User: The target is vertebrate calpain 3: MGRQRLSEPRPGHTDQESEEQQQFRNIFRQIAGDDMEICADELKNVLNTVVNKHKDLKTQGFTLESCRSMIALMDTDGSGRLNLQEFHHLWKKIKAWQKIFKHYDTDHSGTINSYEMRNAVNDAGFHLNSQLYDIITMRYADKHMNIDFDSFICCFVRLEGMFRAFNAFDKDGDGIIKLNVLEWLQLTMYA

The starting minibinder is: DLEAEKIEQFKEAIAAARAGDADAVVKLSFYLYFIDDDDDSEEIRELRKEFREALNAFFERKRRQ

Predicted structure:
Amino acid sequence: MGRQRLSEPRPGHTDQESEEQQQFRNIFRQIAGDDMEICADELKNVLNTVVNKHKDLKTQGFTLESCRSMIALMDTDGSGRLNLQEFHHLWKKIKAWQKIFKHYDTDHSGTINSYEMRNAVNDAGFHLNSQLYDIITMRYADKHMNIDFDSFICCFVRLEGMFRAFNAFDKDGDGIIKLNVLEWLQLTMYA
Amino acid sequence: DLEAEKIEQFKEAIAAARAGDADAVVKLSFYLYFIDDDDDSEEIRELRKEFREALNAFFERKRRQ
């Protein structure tokens, strides 16, 4: 009683790297080289080349420091570099956040105001109180209460990094952590 | 017009891939991956298919070198 079971193709695009993923990998190799990793300088060059070409976005350009923060968000081994999977994940996040930014930039100025920023933060899944929105405005908006694209992305990178670090300390998942001074510094300096 | 600009960028990227211009291929590819594709017209979708094919040929030629 043993009927041999033949393998069938899975529906959809299941176990193999899709053509799009393969092309993304091949393009990534052109900037990363044989070790398939990029540094903050290479990330900065790619992002600024792309964003400067995008006419709907106002930016002063991502800095080396902002790119290091993006790498820190994705870099689980502390290498200071991004592999393909980490870069692709970061790329998807920035693209998703850019869609939120464009949704609220209704006059196509390339910036959003502080009220639109509040809505954008909520749409991204960050649920903050009024005082935190005031801090965000003070830190990321210009004197006219407008937030450009690079400031918007930097804010989201910081928020996600802080929530991720908090969740790493929140073993019970109850939304409350108990920290000594060094742990608190680790959490806040990591973001 | 954002539609016309997308069309021009896809055509430029396809030409770069066919010409073997590696620097242009990288820059234009990342740009095209970044832009929103949710509302692509039929013309844009055809250009994406053509671009995908041009990229495959570009990388096959580069592999043989």
């Amino acid at each position: 009683m043993g009927r041999q079971r033949l393998s069938e193709p899975r529906p959809g695009h299941t176990d193999q790297e899709s053509e799009e993923q393969q092309q993304f990998r091949n393009i990534f190799r052109q900037i990363a080289g044989d070790d398939m990793e990029i540094c903050a300088d290479e990330l900065k060059n790619v992002l600024n080349t792309v964003v400067n070409k995008h006419k709907d976005l106002k930016t002063q350009g991502f800095t080396l420091e902002s790119c290091r923060s993006m790498i820190a968000l994705m870099d689980t081994d502390g290498s200071g570099r991004l592999n393909l999977q980490e870069f692709h994940h970061l790329w998807k996040k920035i693209k998703a956040w850019q869609k939120i930014f464009k949704h609220y930039d209704t006059d196509h100025s390339g910036t959003i105001n502080s009220y639109e920023m509040r809505n954008a933060v909520n749409d991204a899944g960050f649920h903050l109180n009024s005082q935190l929105y005031d801090i965000i405005t003070m830190r990321y908006a210009d004197k006219h209460m407008n937030i450009d694209f690079d400031s918007f992305i930097c804010c989201f990178v910081r928020l996600e990094g802080m929530f991720r670090a908090f969740n790493a300390f929140d073993k019970d998942g109850d939304g409350i952590i108990k920290l000594n001074v060094l742990e608190w510094l680790q959490l806040t300096m990591y973001a | 017009d954002l539609e016309a600009e997308k069309i021009e960028q896809f055509k430029e990227a396809i030409a770069a891939a066919r010409a073997g211009d590696a620097d242009a291929v990288v820059k234009l590819s990342f740009y095209l991956y970044f832009i929103d594709d949710d509302d692509d017209s039929e013309e844009i979708r055809e250009l994406r298919k053509e671009f995908r094919e041009a990229l495959n040929a570009f990388f096959e030629r580069k592999r043989r070198q």

Model: All structures here are computed, and whether an edit strengthens, weakens or preserves binding is likewise a prediction, not a measurement.

User: The first trial makes F30L and Y33F in the binder's second helix. Phe30 lies against the target's Phe24, Ile27, Ile31, Val46, Phe87 and Trp91, and Tyr33 against Phe24 and Ile27. What happens?

Model: Predicted binding is improved, and both edits enter the running best. Leu30 keeps Ile27, Ile31, Val46 and Trp91, while Phe33 adds Gln23 and Trp91 and retains a backbone hydrogen bond to the target's Lys95. A smaller side chain beside a less polar ring may fit this hydrophobic patch better, though neither edit is tested alone.

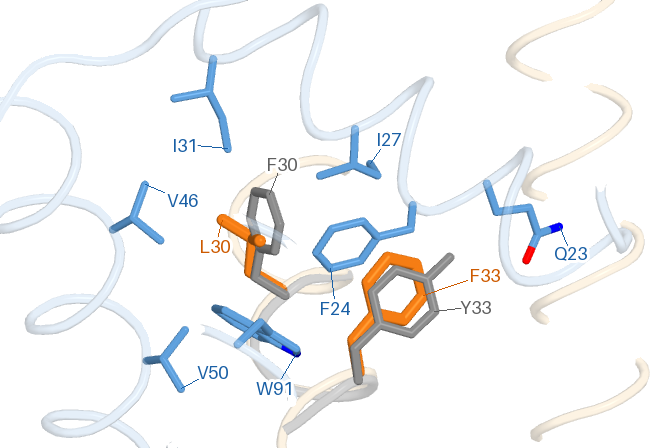
F30L and Y33F near the target's Ile27 and Trp91, with old side chains gray, new ones orange and target residues blue. Each close-up shows one of several predicted models, with close polar atoms joined by dashes; the description keeps to bonds found in a majority of the models.

User: Next come E5S and R52A. Glu5, in the first helix, forms a salt bridge with the target's Lys55, and Arg52, in the third, touches its Gln23.

Model: Predicted binding is essentially unchanged, so neither is kept. Ser5 loses contact, but Ala52 preserves a backbone hydrogen bond to Gln23. Both long, charged side chains appear dispensable.

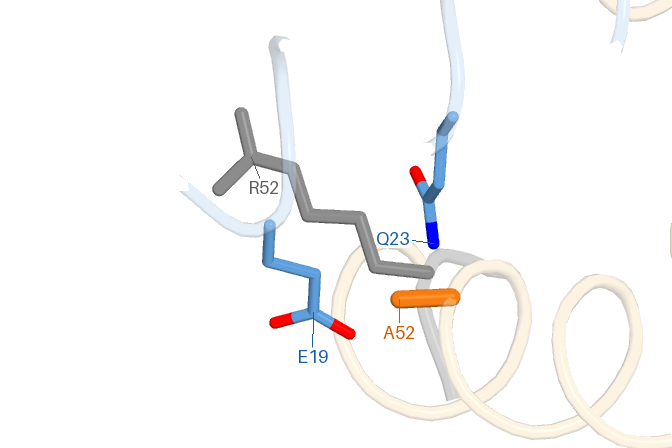
R52A beside the target's Glu19 and Gln23.

User: What about I35L and D38E, in the loop after the second helix? Ile35 grazes the target's His54 and Lys95, and Asp38 pairs with its Lys99.

Model: Computed binding holds level, and the running best stays. Leu35 rests on His54 and makes a backbone hydrogen bond to Lys95, while Glu38 keeps the salt bridge. These conservative swaps probably do much the same job.

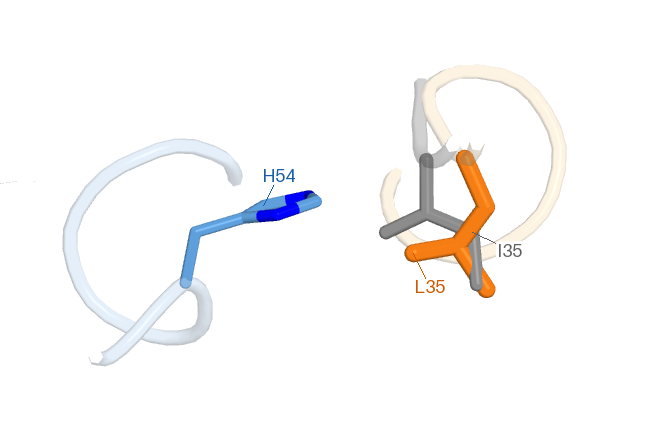
I35L beside the target's His54.

User: Now K27R and F59V. Lys27, in the second helix, touches the target's Thr49, and Phe59, in the third, covers its Asn26, Ile27 and Gln30.

Model: Predicted affinity falls sharply, and both are dropped. Arg27 still meets Thr49, but Val59 reaches only Asn26. Losing the ring's broad coverage is the likelier cause, although the arginine could contribute.

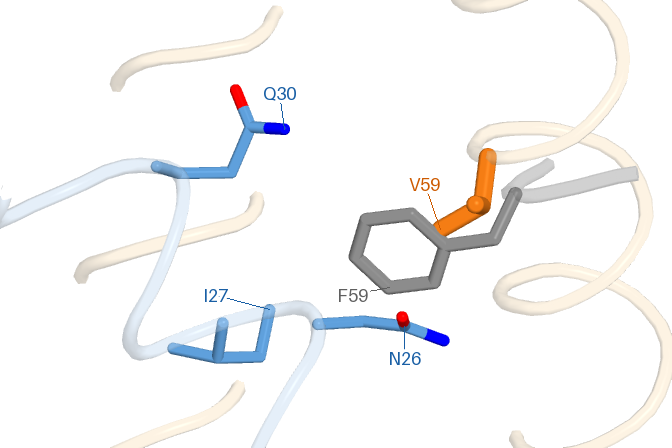
F59V with the target's Asn26, Ile27 and Gln30.

User: How do E5P and V26T fare? Glu5 pairs with the target's Lys55, and Val26, in the second helix, contacts its Gln30 and Ile31.

Model: The calculation shows no clear preference, so nothing carries forward. Pro5 has no steady contact, and Thr26 retains only Gln30. The salt bridge again looks expendable, and threonine may pass because it is roughly valine's size.

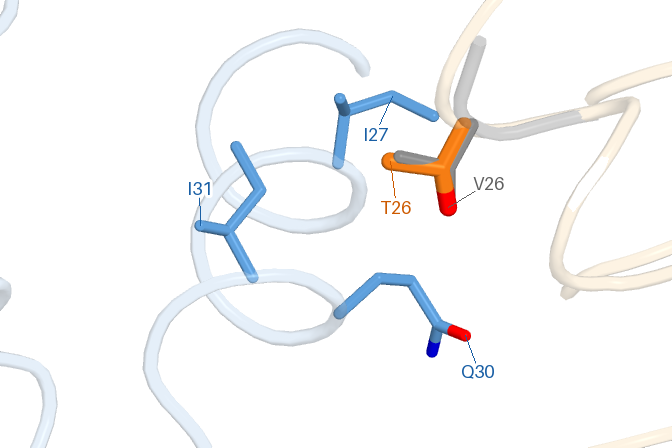
V26T with the target's Ile27, Gln30 and Ile31.

User: Then F34M and D36A. Phe34, ending the second helix, sits among the target's Val50, His54, Trp91, Ile94, Gln98 and Phe149. Asp36, in the loop, pairs with its Lys99.

Model: Computed binding goes down, and the pair is discarded. Met34 touches Lys95 and makes a backbone hydrogen bond to Gln98, but leaves the ring's hydrophobic partners. Ala36 trades the salt bridge for a backbone hydrogen bond to Lys95. Either loss could be responsible.

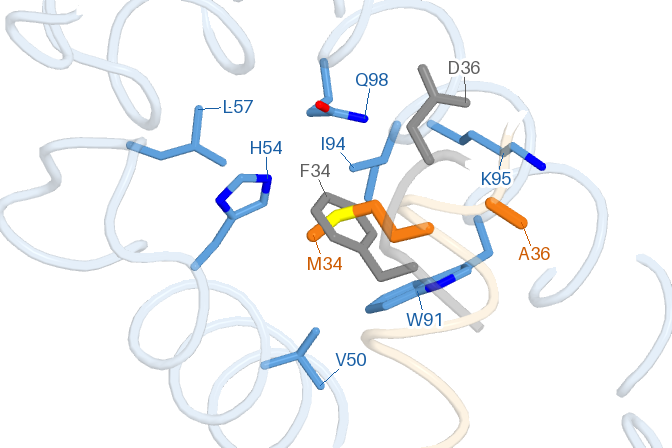
F34M and D36A near the target's Val50, Trp91, Lys95 and Gln98.

User: Another trial combines Q9A with F33Y. Gln9, in the first helix, brushes the target's Lys53, and Phe33 contacts its Gln23, Phe24, Ile27 and Trp91.

Model: Predicted binding is about the same, and the running best stands. Ala9 loses contact. Tyr33 shifts toward Lys92 and Lys95, keeps Trp91 and hydrogen-bonds to His88. Either ring seems acceptable, which hints that Leu30 mattered more in the first trial.

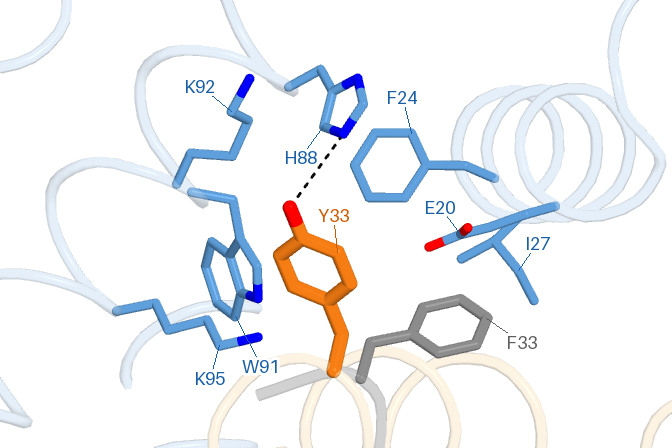
F33Y with the target's Phe24, His88, Trp91 and Lys92.

User: What of E5F and N56K? Glu5 has its salt bridge to the target's Lys55, and Asn56, in the third helix, hydrogen-bonds to its Glu19 and Gln23.

Model: This pair is favored by the calculation and joins the running best. Phe5 lies against Lys55, while Lys56 only skims Gln23. The ring may cover the lysine's hydrocarbon stem, and the new positive charge may suit the nearby acidic residues, but the contacts don't settle which edit helps.

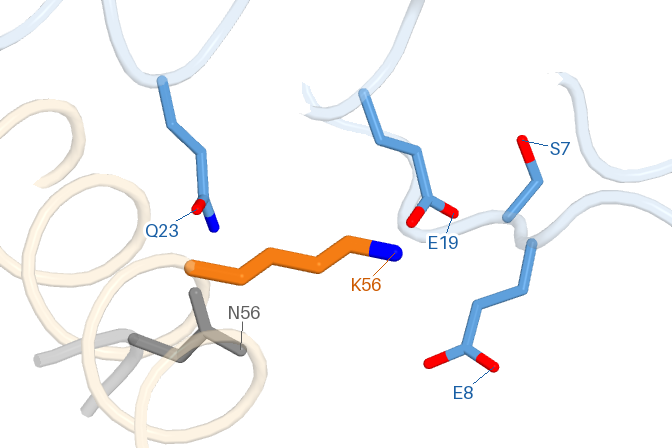
N56K with the target's Glu8, Glu19 and Gln23.

User: Next are F34L and E43R. Phe34 now contacts the target's Val50, His54, Trp91, Ile94, Lys95 and Gln98. Glu43, in the third helix, has no steady target contact.

Model: Predicted binding is reduced, so both are left behind. Leu34 keeps Trp91, Ile94 and Lys95, with a backbone hydrogen bond to Gln98, but loses Val50 and His54. Arg43 stays off the target, so a less well filled pocket is the more plausible explanation.

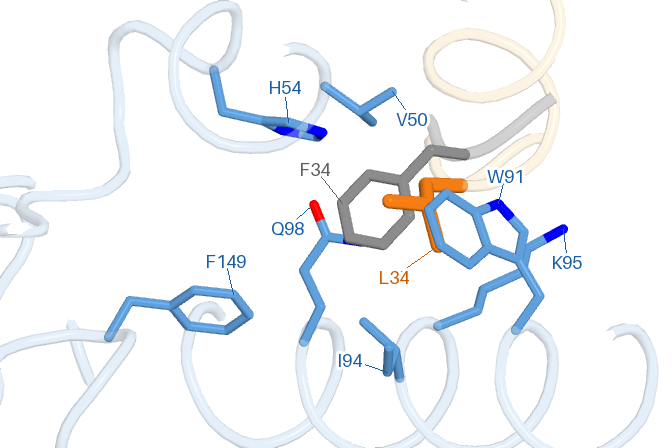
F34L with the target's Val50, His54, Trp91 and Ile94.

User: Suppose F34L, in that same pocket, comes with Y31L instead? Tyr31, in the second helix, leans on the target's Lys53 and His54.

Model: Predicted affinity stays roughly where it was, and neither edit is adopted. Leu34 again misses Val50 and His54, but Leu31 touches both, along with Lys53, and the binder's Leu30 also reaches Val50. These neighbors may make up for the missing ring.

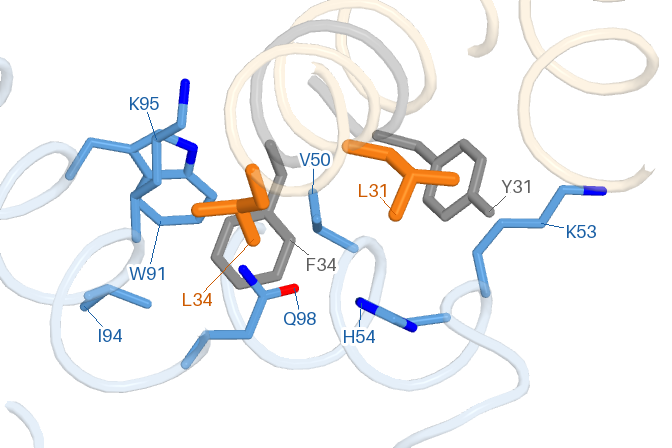
F34L and Y31L with the target's Val50, Lys53, His54 and Trp91.

User: And V26I with K27I? Val26 nestles against the target's Ile27, Gln30 and Ile31, and Lys27 against its Thr49.

Model: The calculation strongly disfavors them, and the running best remains. Ile26 keeps Gln30 and Ile31 but loses the target's Ile27, while the binder's new Ile27 touches Thr49 and Val50. The binder's Leu30 comes away from Ile31 and Val46. Added bulk may be disturbing the helix's seating, though similar Leu30 shifts occur in neutral trials.

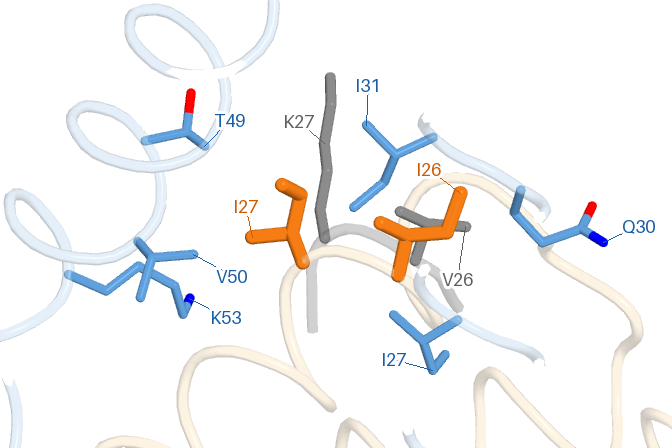
V26I and K27I with the target's Ile27, Gln30, Ile31 and Thr49.

User: Now V26I goes with F34L, altering both the contact with the target's Ile27, Gln30 and Ile31 and the pocket between its Val50 and Trp91.

Model: Computed binding goes down steeply, and both are set aside. Ile26 again loses Ile27, and Leu34 loses Val50. The fall exceeds that in the other F34L trials, and both V26I designs fare very poorly, suggesting little spare room at position 26.

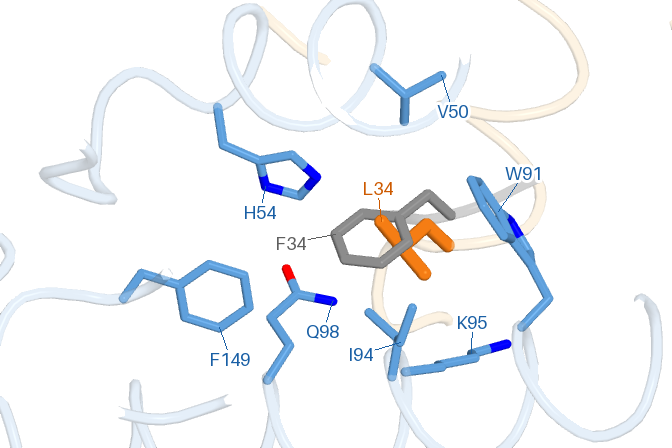
F34L among the target's Val50, His54, Trp91 and Lys95.

User: What follows from F34I and D36N? Phe34 spans the pocket from the target's Val50 to Gln98, and Asp36 pairs with its Lys99.

Model: There is a large fall in predicted affinity, so neither is retained. Ile34 holds Val50, His54, Trp91 and Lys95 but loses Ile94 and Gln98, and neutral Asn36 barely reaches Gln98 and Lys99. A branched side chain may fit poorly here, and the lost salt bridge may add to the cost.

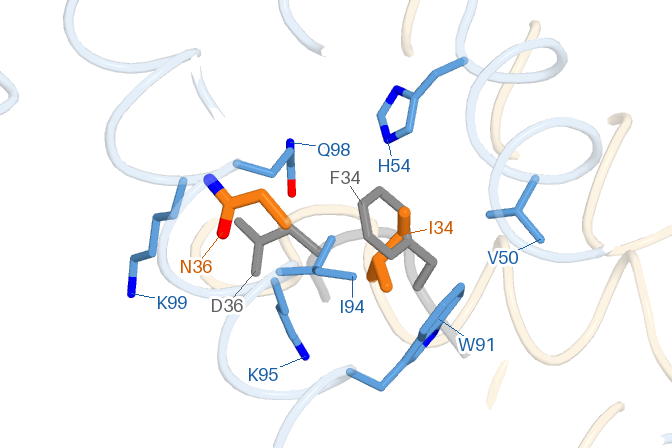
F34I and D36N with the target's Trp91, Ile94, Gln98 and Lys99.

User: Consider L28I and F33H, both in the second helix. Leu28 just reaches the target's Lys53, and Phe33 lies on its Gln23, Phe24, Ile27 and Trp91.

Model: They are disfavored by the calculation and go no further. Ile28 has no steady contact. His33 touches Phe24 and hydrogen-bonds to Trp91 and Lys95, but gives up Gln23 and Ile27. A smaller, polar ring probably suits this greasy surface less well, though Ile28 may share the blame.

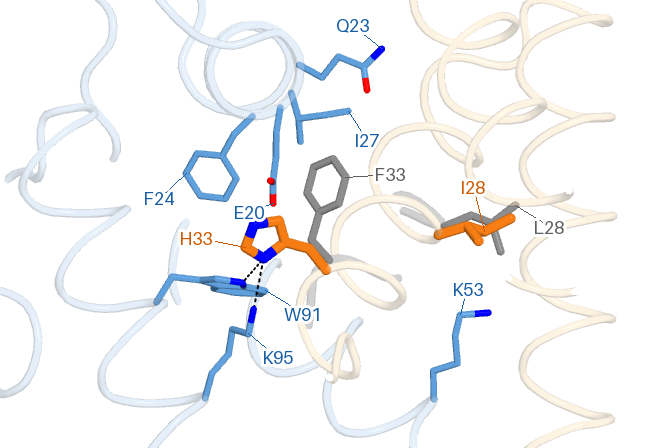
F33H and L28I with the target's Phe24, Lys53, Trp91 and Lys95.

User: How about L2K and L55K? Leu2, in the first helix, grazes the target's Lys55 and Asp56, and Leu55, in the third, rests on its Gln23.

Model: Predicted binding is reduced, and the edits are not kept. The binder's Lys55 stays on Gln23 and adds a hydrogen bond, but Lys2 lands near the target's Lys102. Repulsion between those like charges, or the loss of leucine's nonpolar surface, could explain the result.

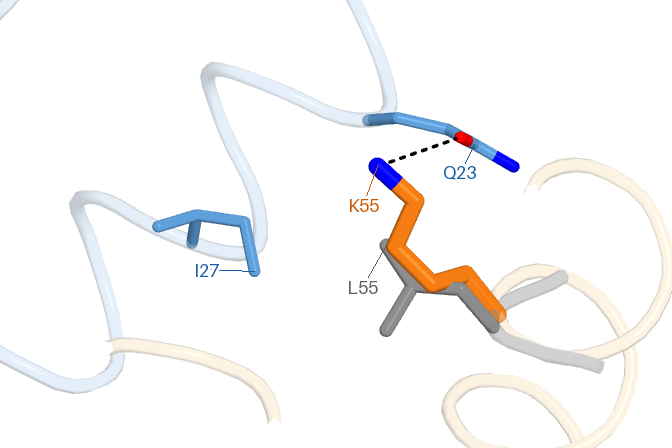
L55K with the target's Gln23 and Ile27.

User: Which design is best overall?

Model: The one carrying E5F, F30L, Y33F and N56K, whose predicted binding is greatly improved over the start, with a confidently modelled interface: DLEAFKIEQFKEAIAAARAGDADAVVKLSLYLFFIDDDDDSEEIRELRKEFREALKAFFERKRRQ

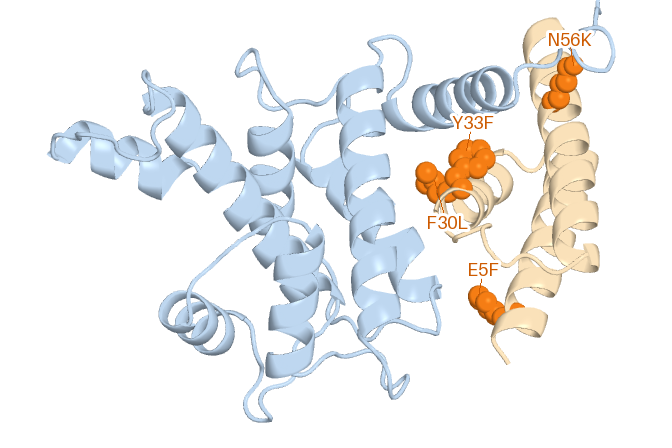
The final complex, with the target pale blue, the binder pale orange and side chains that differ from the start as orange spheres.

User: So what does this target want from a binder?

Model: The predictions favor a hydrophobic face on the second helix, though paired edits make each position's role an inference. Binder position 30 suits leucine against the target's Ile27, Ile31, Val46 and Trp91. Position 33 takes phenylalanine or tyrosine beside Trp91, and position 34 prefers phenylalanine in the pocket around Val50, His54 and Ile94, with leucine tolerated only alongside Leu31. Position 26 wants something valine-sized.

Around that core, the predictions favor the binder's Phe59 over the target's Asn26, Ile27 and Gln30, acidic residues at 36 and 38 facing its Lys99, and the combination of Phe5 and Lys56. They argue against isoleucine at 26, histidine at 33, shrinking 59, replacing Phe34 while neutralizing Asp36, and placing lysines at 2 and 55 together.